The binder covered an exposed strand of its target, a DUF427 domain-containing protein from Alphaproteobacteria, along with a proline-bearing loop and a nearby aromatic patch. This 90-residue minibinder paired its own strand with the target's and packed helices on either side.

Target sequence: MARATLNGVVLADSEAVEIVEGCLYFPGDRVAVERLEPCRIRTICPWRGVATYYDVRVDDHVEPAAAWSYEEPKRRARRLEGHVAFWKAIDVEP

Starting binder: NEEEKLAAEIMKHHGADTFHSVDLFKEEFAEVDAKLDAAGDDEEAQLRIMIEGKKKVKAKAKDSKELVQAASDSIKKLEEKLAKAIKKNQ

Backbone model:
């Protein structure tokens, strides 16, 4: 079971994740979306499309732009639609 | 300054194949986005567009050694990929 945590708080867990370039992408229905706050950061990849970023909040602690998702991925990355990945201070365990 | 640090972190972690939209570079992001839409699946065009965008970021970031270095590293990796793509299409 893959899991993402921040300060001991579970942000996501799933028995099935997508793995792309070493990053684990959690199905959106396995993510604590109430802890994700939209931010203005985007990235664009020619083959994956545009990633939307989120600040991650646990109690009074906010990790800026610590999660991302592809809401409208390009054809080659359709399996990532609605999945969320984490980085920075977020612990991700396969 | 904080935006520049975040831009450098994104570029280092998400790799040369991504372009970010922090407020400082929102115009450059919009240009890259539009050009990539026009290029479709043309790999050489995609790589040239990314290189051009990162060069503009580098020029704008002259007060941030971290961002200049991250952009330079990204440009170098993209130029290597472009050379391979040109050779593959011969």
């Amino acid at each position: 079971m893959a899991r993402a945590t921040l300060n001991g708080v579970v942000l996501a867990d799933s028995e099935a994740v997508e793995i792309v370039e070493g990053c684990l992408y959690f199905p959106g229905d396995r993510v604590a979306v109430e802890r994700l706050e939209p931010c203005r950061i985007r990235t664009i990849c020619p083959w994956r499309g545009v990633a939307t970023y989120y600040d991650v909040r646990v109690d009074d602690h906010v990790e800026p732009a610590a999660a991302w998702s592809y809401e409208e991925p390009k054809r080659r990355a359709r399996r990532l639609e609605g999945h969320v990945a984490f980085w920075k201070a977020i612990d991700v365990e396969p | 300054n904080e935006e520049e640090k975040l831009a450098a972190e994104i570029m280092k972690h998400h790799g040369a194949d991504t372009f970010h939209s922090v407020d400082l570079f929102k115009e450059e992001f919009a240009e890259v986005d539009a050009k990539l839409d026009a290029a479709g699946d043309d790999e050489e065009a995609q790589l040239r567009i990314m290189i051009e965008g990162k060069k503009k970021v580098k020029a704008k970031a002259k007060d941030s050694k971290e961002l200049v270095q991250a952009a330079s590293d990204s440009i170098k990796k993209l130029e290597e990929k472009l050379a391979k793509a040109i050779k593959k299409n011969q």

Nothing was measured in a lab; every structure and outcome was a computed prediction. Each candidate was built from and compared with the parent, the best design so far. Mutated positions always belong to the binder.

### Candidate 1

The mutations were D to G at position 17 and F to I at position 19. Loop residue D17 sat near the like-charged target E21, while F19 made a backbone hydrogen bond with target I44. This binder was expected to bind about as avidly as the parent, which stayed. G17 removed the charge and I19 kept the bond, which needs no particular side chain.

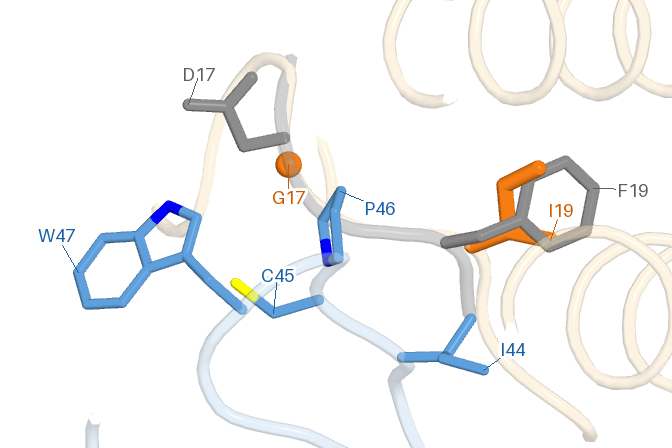
D to G at 17 and F to I at 19, with old side chains gray, new ones orange and target I44, C45, P46 and W47 blue. Dashes in these pictures mark polar contacts in a single prediction; the text goes by what most predictions agree on, which may be fewer bonds.

### Candidate 2

L to K at position 6 came with D to R at position 41. In helix 1, L6 touched target I41 and A65; loop residue D41 had no steady partner. With both introduced, predicted binding weakened. K6 traded target A65 for a salt bridge to target D55, and R41 approached target R76. Lost packing or charge repulsion may have been responsible.

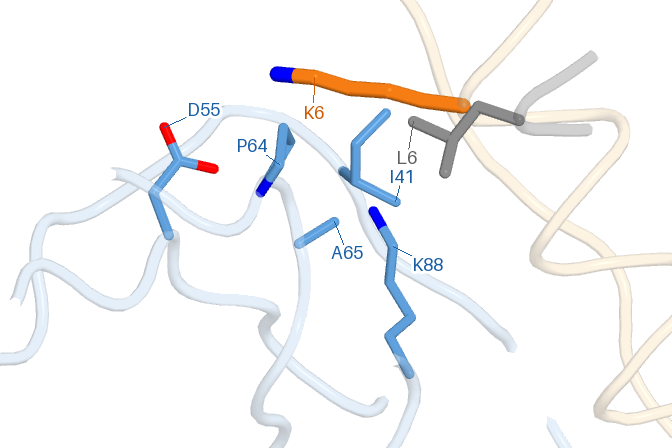
L to K at 6, with target I41, D55 and A65.

### Candidate 3

F to L at position 19 accompanied Q to F at position 46. F19 paired with target I44, and Q46, in helix 3, touched target P46. Put simply, this binder was predicted to stick far less tightly. Both contacts survived, but binder M50 lost target P46, suggesting disturbed packing around the proline.

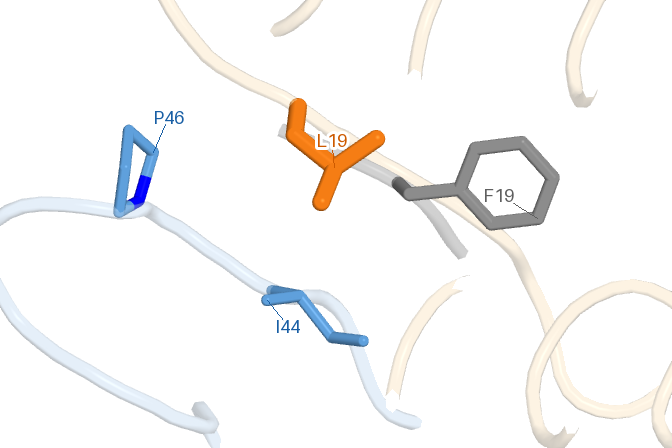
F to L at 19, with target I44 and P46.

### Candidate 4

This combined L to E at position 6, S to T at position 21 and F to I at position 29. L6 touched target I41 and A65, S21 hydrogen-bonded to the backbone of target R40 and R42, and F29, in helix 2, covered target R42, T43 and I44. Modelled binding deteriorated. E6 swapped its packing for a salt bridge to target K88, T21 lost the side-chain hydrogen bonds, and I29 reached only target I44. Any of these losses could have mattered.

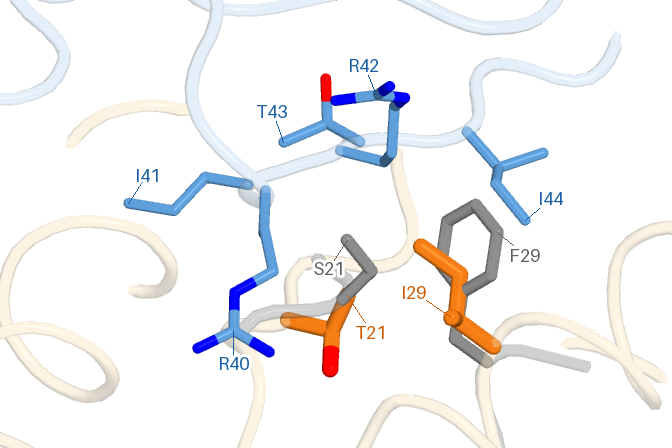
S to T at 21 and F to I at 29, with target R40 through I44.

### Candidate 5

F to E at position 29 came with L to F at position 36. F29 covered the target strand, and L36 touched target I44 and P46. The computed complex bound less tightly than the parent's. F36 lay against target P46 and W47, while E29 retained only target I44, probably a poor replacement for a broad ring.

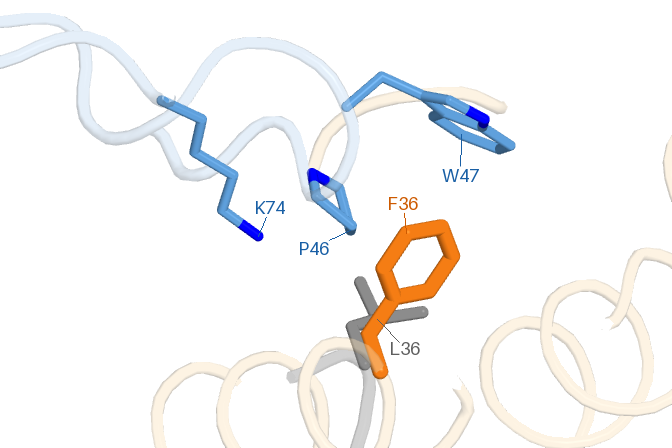
L to F at 36, with target P46, W47 and K74 and the old binder overlaid on the new pose.

### Candidate 6

Helix 1 received E to I at position 9 and H to F at position 14. Both old residues touched target W87; H14 also contacted target W68 and hydrogen-bonded to target Y53. Swapped into the parent, the pair impaired predicted binding. Their packing persisted, but phenylalanine could not supply that hydrogen bond, a plausible cost.

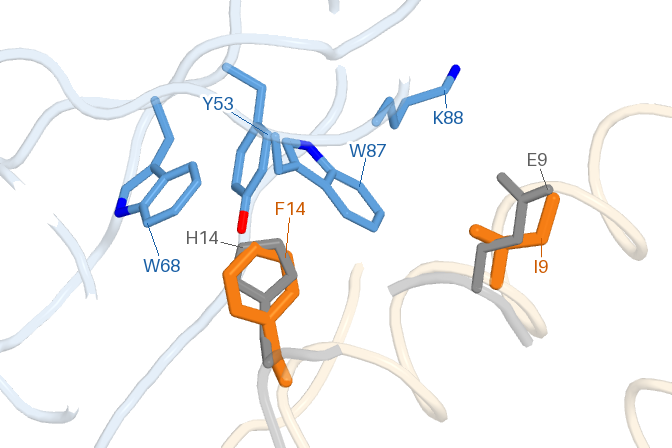
H to F at 14 and E to I at 9, with target Y53, W68 and W87.

### Candidate 7

F to V at position 29 replaced the ring over the target strand, and D to E at position 41 lengthened an unengaged side chain. This binder was expected to bind less avidly. E41 formed a salt bridge with target R76, apparently too little to offset V29 losing target R42 and T43.

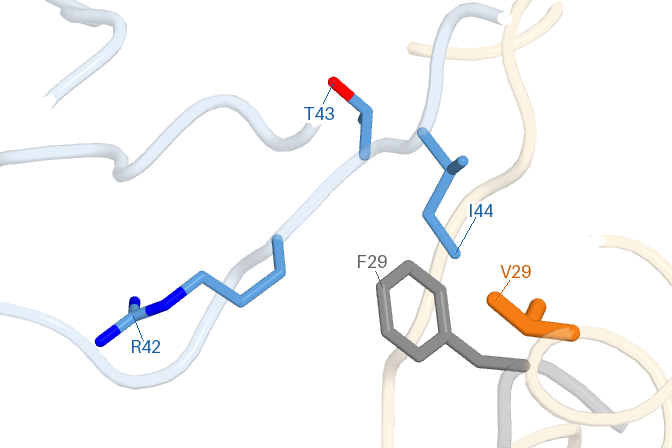
F to V at 29, with target R42, T43 and I44.

### Candidate 8

E to Y at position 9 joined F to T at position 29, altering residues that touched target W87 and the target strand, respectively. With both introduced, predicted binding weakened greatly. The binder could not be placed reliably, so contacts offered no explanation.

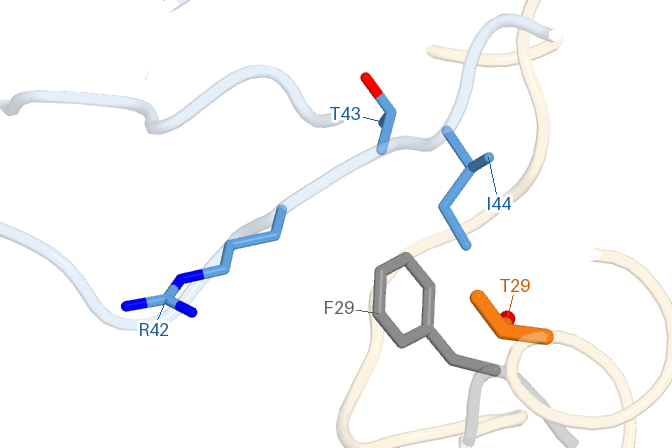
F to T at 29, with target R42, T43 and I44.

### Candidate 9

F to Y at position 19 and Q to F at position 46 revisited the partners of target I44 and P46. In short, the binder was predicted to stick less tightly. Both contacts remained, but binder L36 lost target P46. The drop was smaller than in candidate 3, suggesting that alongside binder F46, tyrosine suited the strand better than leucine.

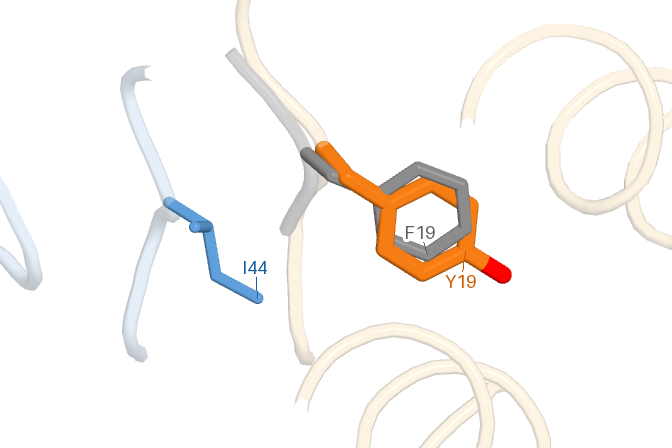
F to Y at 19, with target I44.

### Candidate 10

T to V at position 18 came with D to Q at position 33. Loop residue T18 only grazed target T43, I44, C45 and R48; D33 rested on target I44. Modelled binding improved, and this became the parent. V18 settled against target T43, while Q33 kept target I44. Either replacing a hydroxyl with a methyl or removing a charge beside isoleucine could have helped.

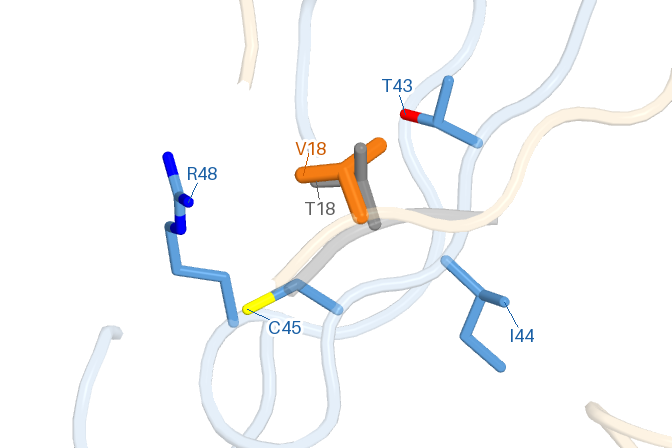
T to V at 18, with target T43, I44, C45 and R48.

### Candidate 11

V to A at position 18 accompanied F to Y at position 29. V18 touched target T43, and F29 spanned target R42 through I44. The computed complex bound far less tightly than the new parent's. A18 hardly reached the target, whereas Y29 kept the ring's contacts. Lost packing or an awkwardly buried hydroxyl might explain it.

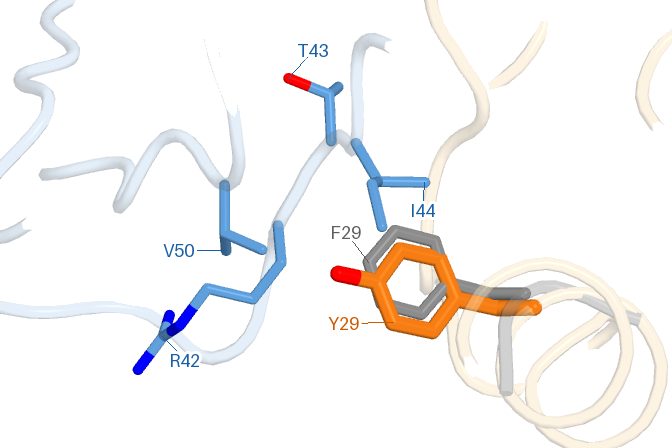
F to Y at 29, with target R42, T43, I44 and V50.

### Candidate 12

This combined D to N at position 17, D to R at position 23 and Q to R at position 46. D17 neighboured target E21, D23 formed a salt bridge with target R40, and Q46 touched target P46. Together, the swaps severely impaired predicted binding. N17 hydrogen-bonded to target E21, but R23 lost the bridge and R46 approached target R76. Added positive charge probably suited this arginine-rich surface poorly.

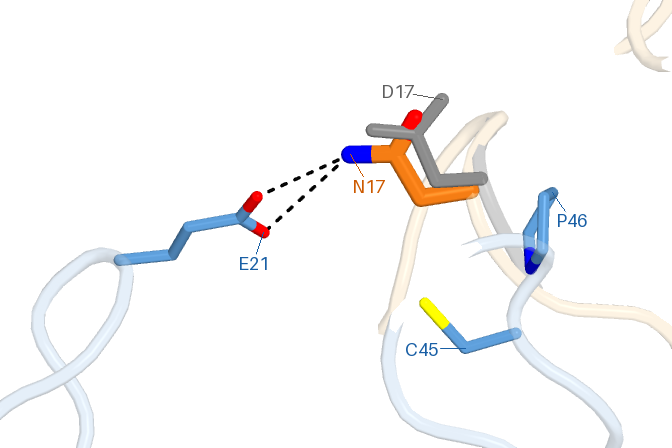
D to N at 17, with target E21, C45 and P46.

### Candidate 13

The mutations were E to L at position 4, H to F at position 13 and H to V at position 20. E4 had no steady contact, H13 touched target W87, and H20 brushed target R42 and T43. This binder was expected to bind more avidly and became the parent. L4 remained unengaged, F13 reached target C23, W68 and W87, and V20 met target T43. Broader nonpolar packing was the likely reason, though no mutation was isolated.

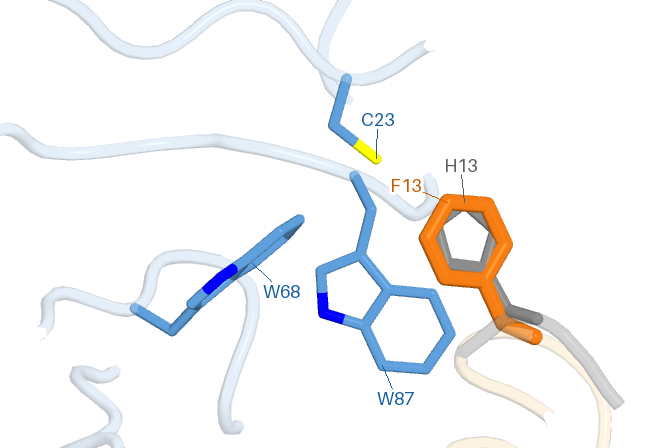
H to F at 13, with target C23, W68 and W87.

### Candidate 14

F to L at position 13 joined D to N at position 23. F13 contacted target C23, W68 and W87, and D23 paired with target R40. With both introduced, predicted binding weakened. L13 lost target C23 and neutral N23 lost the salt bridge; either could account for the decline.

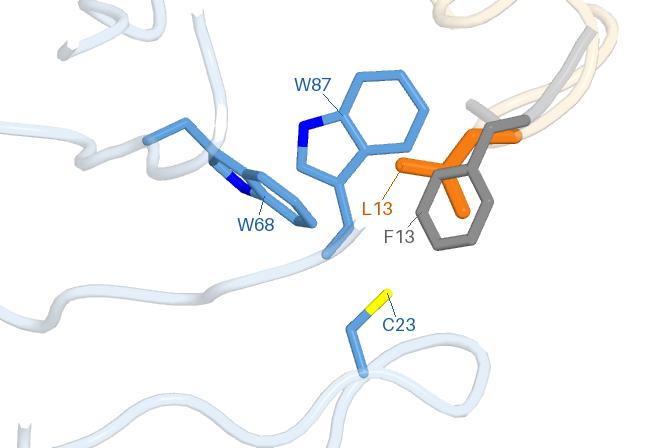
F to L at 13, with target C23, W68 and W87.

### Candidate 15

F to Y at position 13 altered the same ring, while M to Q at position 50 changed a helix 3 residue touching target P46. Put simply, the binder was predicted to stick less tightly. Y13 retained only target W87, and Q50 stayed on the proline. Both sites may have disfavored added polarity.

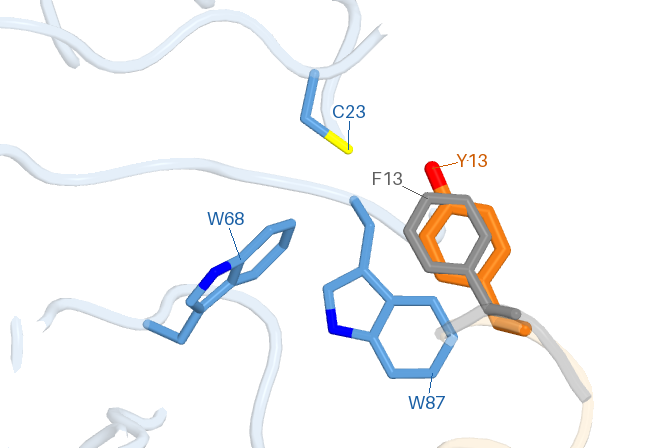
F to Y at 13, with target C23, W68 and W87.

### Candidate 16

S to Y at position 21 came with D to K at position 37. S21 touched target R42 and paired with its backbone; D37, in helix 2, had no steady partner. Modelled binding improved, and both mutations were kept. Y21 preserved those contacts and added packing against target R40, plausibly because rings lie well along arginines. K37 stayed unengaged, though an indirect contribution remained possible.

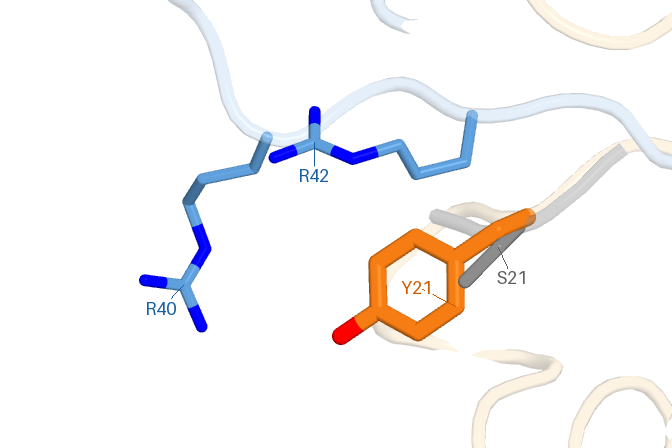
S to Y at 21, with target R40 and R42.

### What the predictions favored

Candidate 16, which also carried the mutations of candidates 10 and 13, was best overall. It had a confidently modelled interface and far better predicted binding than the start.

Final binder: NEELKLAAEIMKFHGADVFVYVDLFKEEFAEVQAKLKAAGDDEEAQLRIMIEGKKKVKAKAKDSKELVQAASDSIKKLEEKLAKAIKKNQ

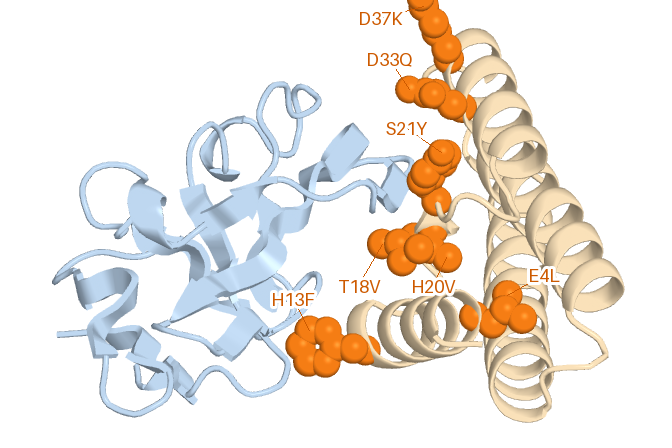
The final complex, with the target pale blue, the binder pale orange and mutated side chains as orange spheres.

The predictions favored backbone pairing from binder positions 19 and 21 to target I44 and R42, with valines at 18 and 20 against target T43, tyrosine at 21, and aspartate at 23 facing target R40. Phenylalanine at 29 covered that strand, and every candidate replacing it fared worse. At the aromatic patch, they favored binder F13 for packing and H14 for its hydrogen bond, with nonpolar L6 nearby.

They disfavored phenylalanine at binder position 36 or 46 beside target P46, hydroxyls on the rings at 13 and 29, and arginines near target R40 or R76. New salt bridges never rescued a candidate that had lost packing. Since mutations always came in groups, each single-position preference remained an inference.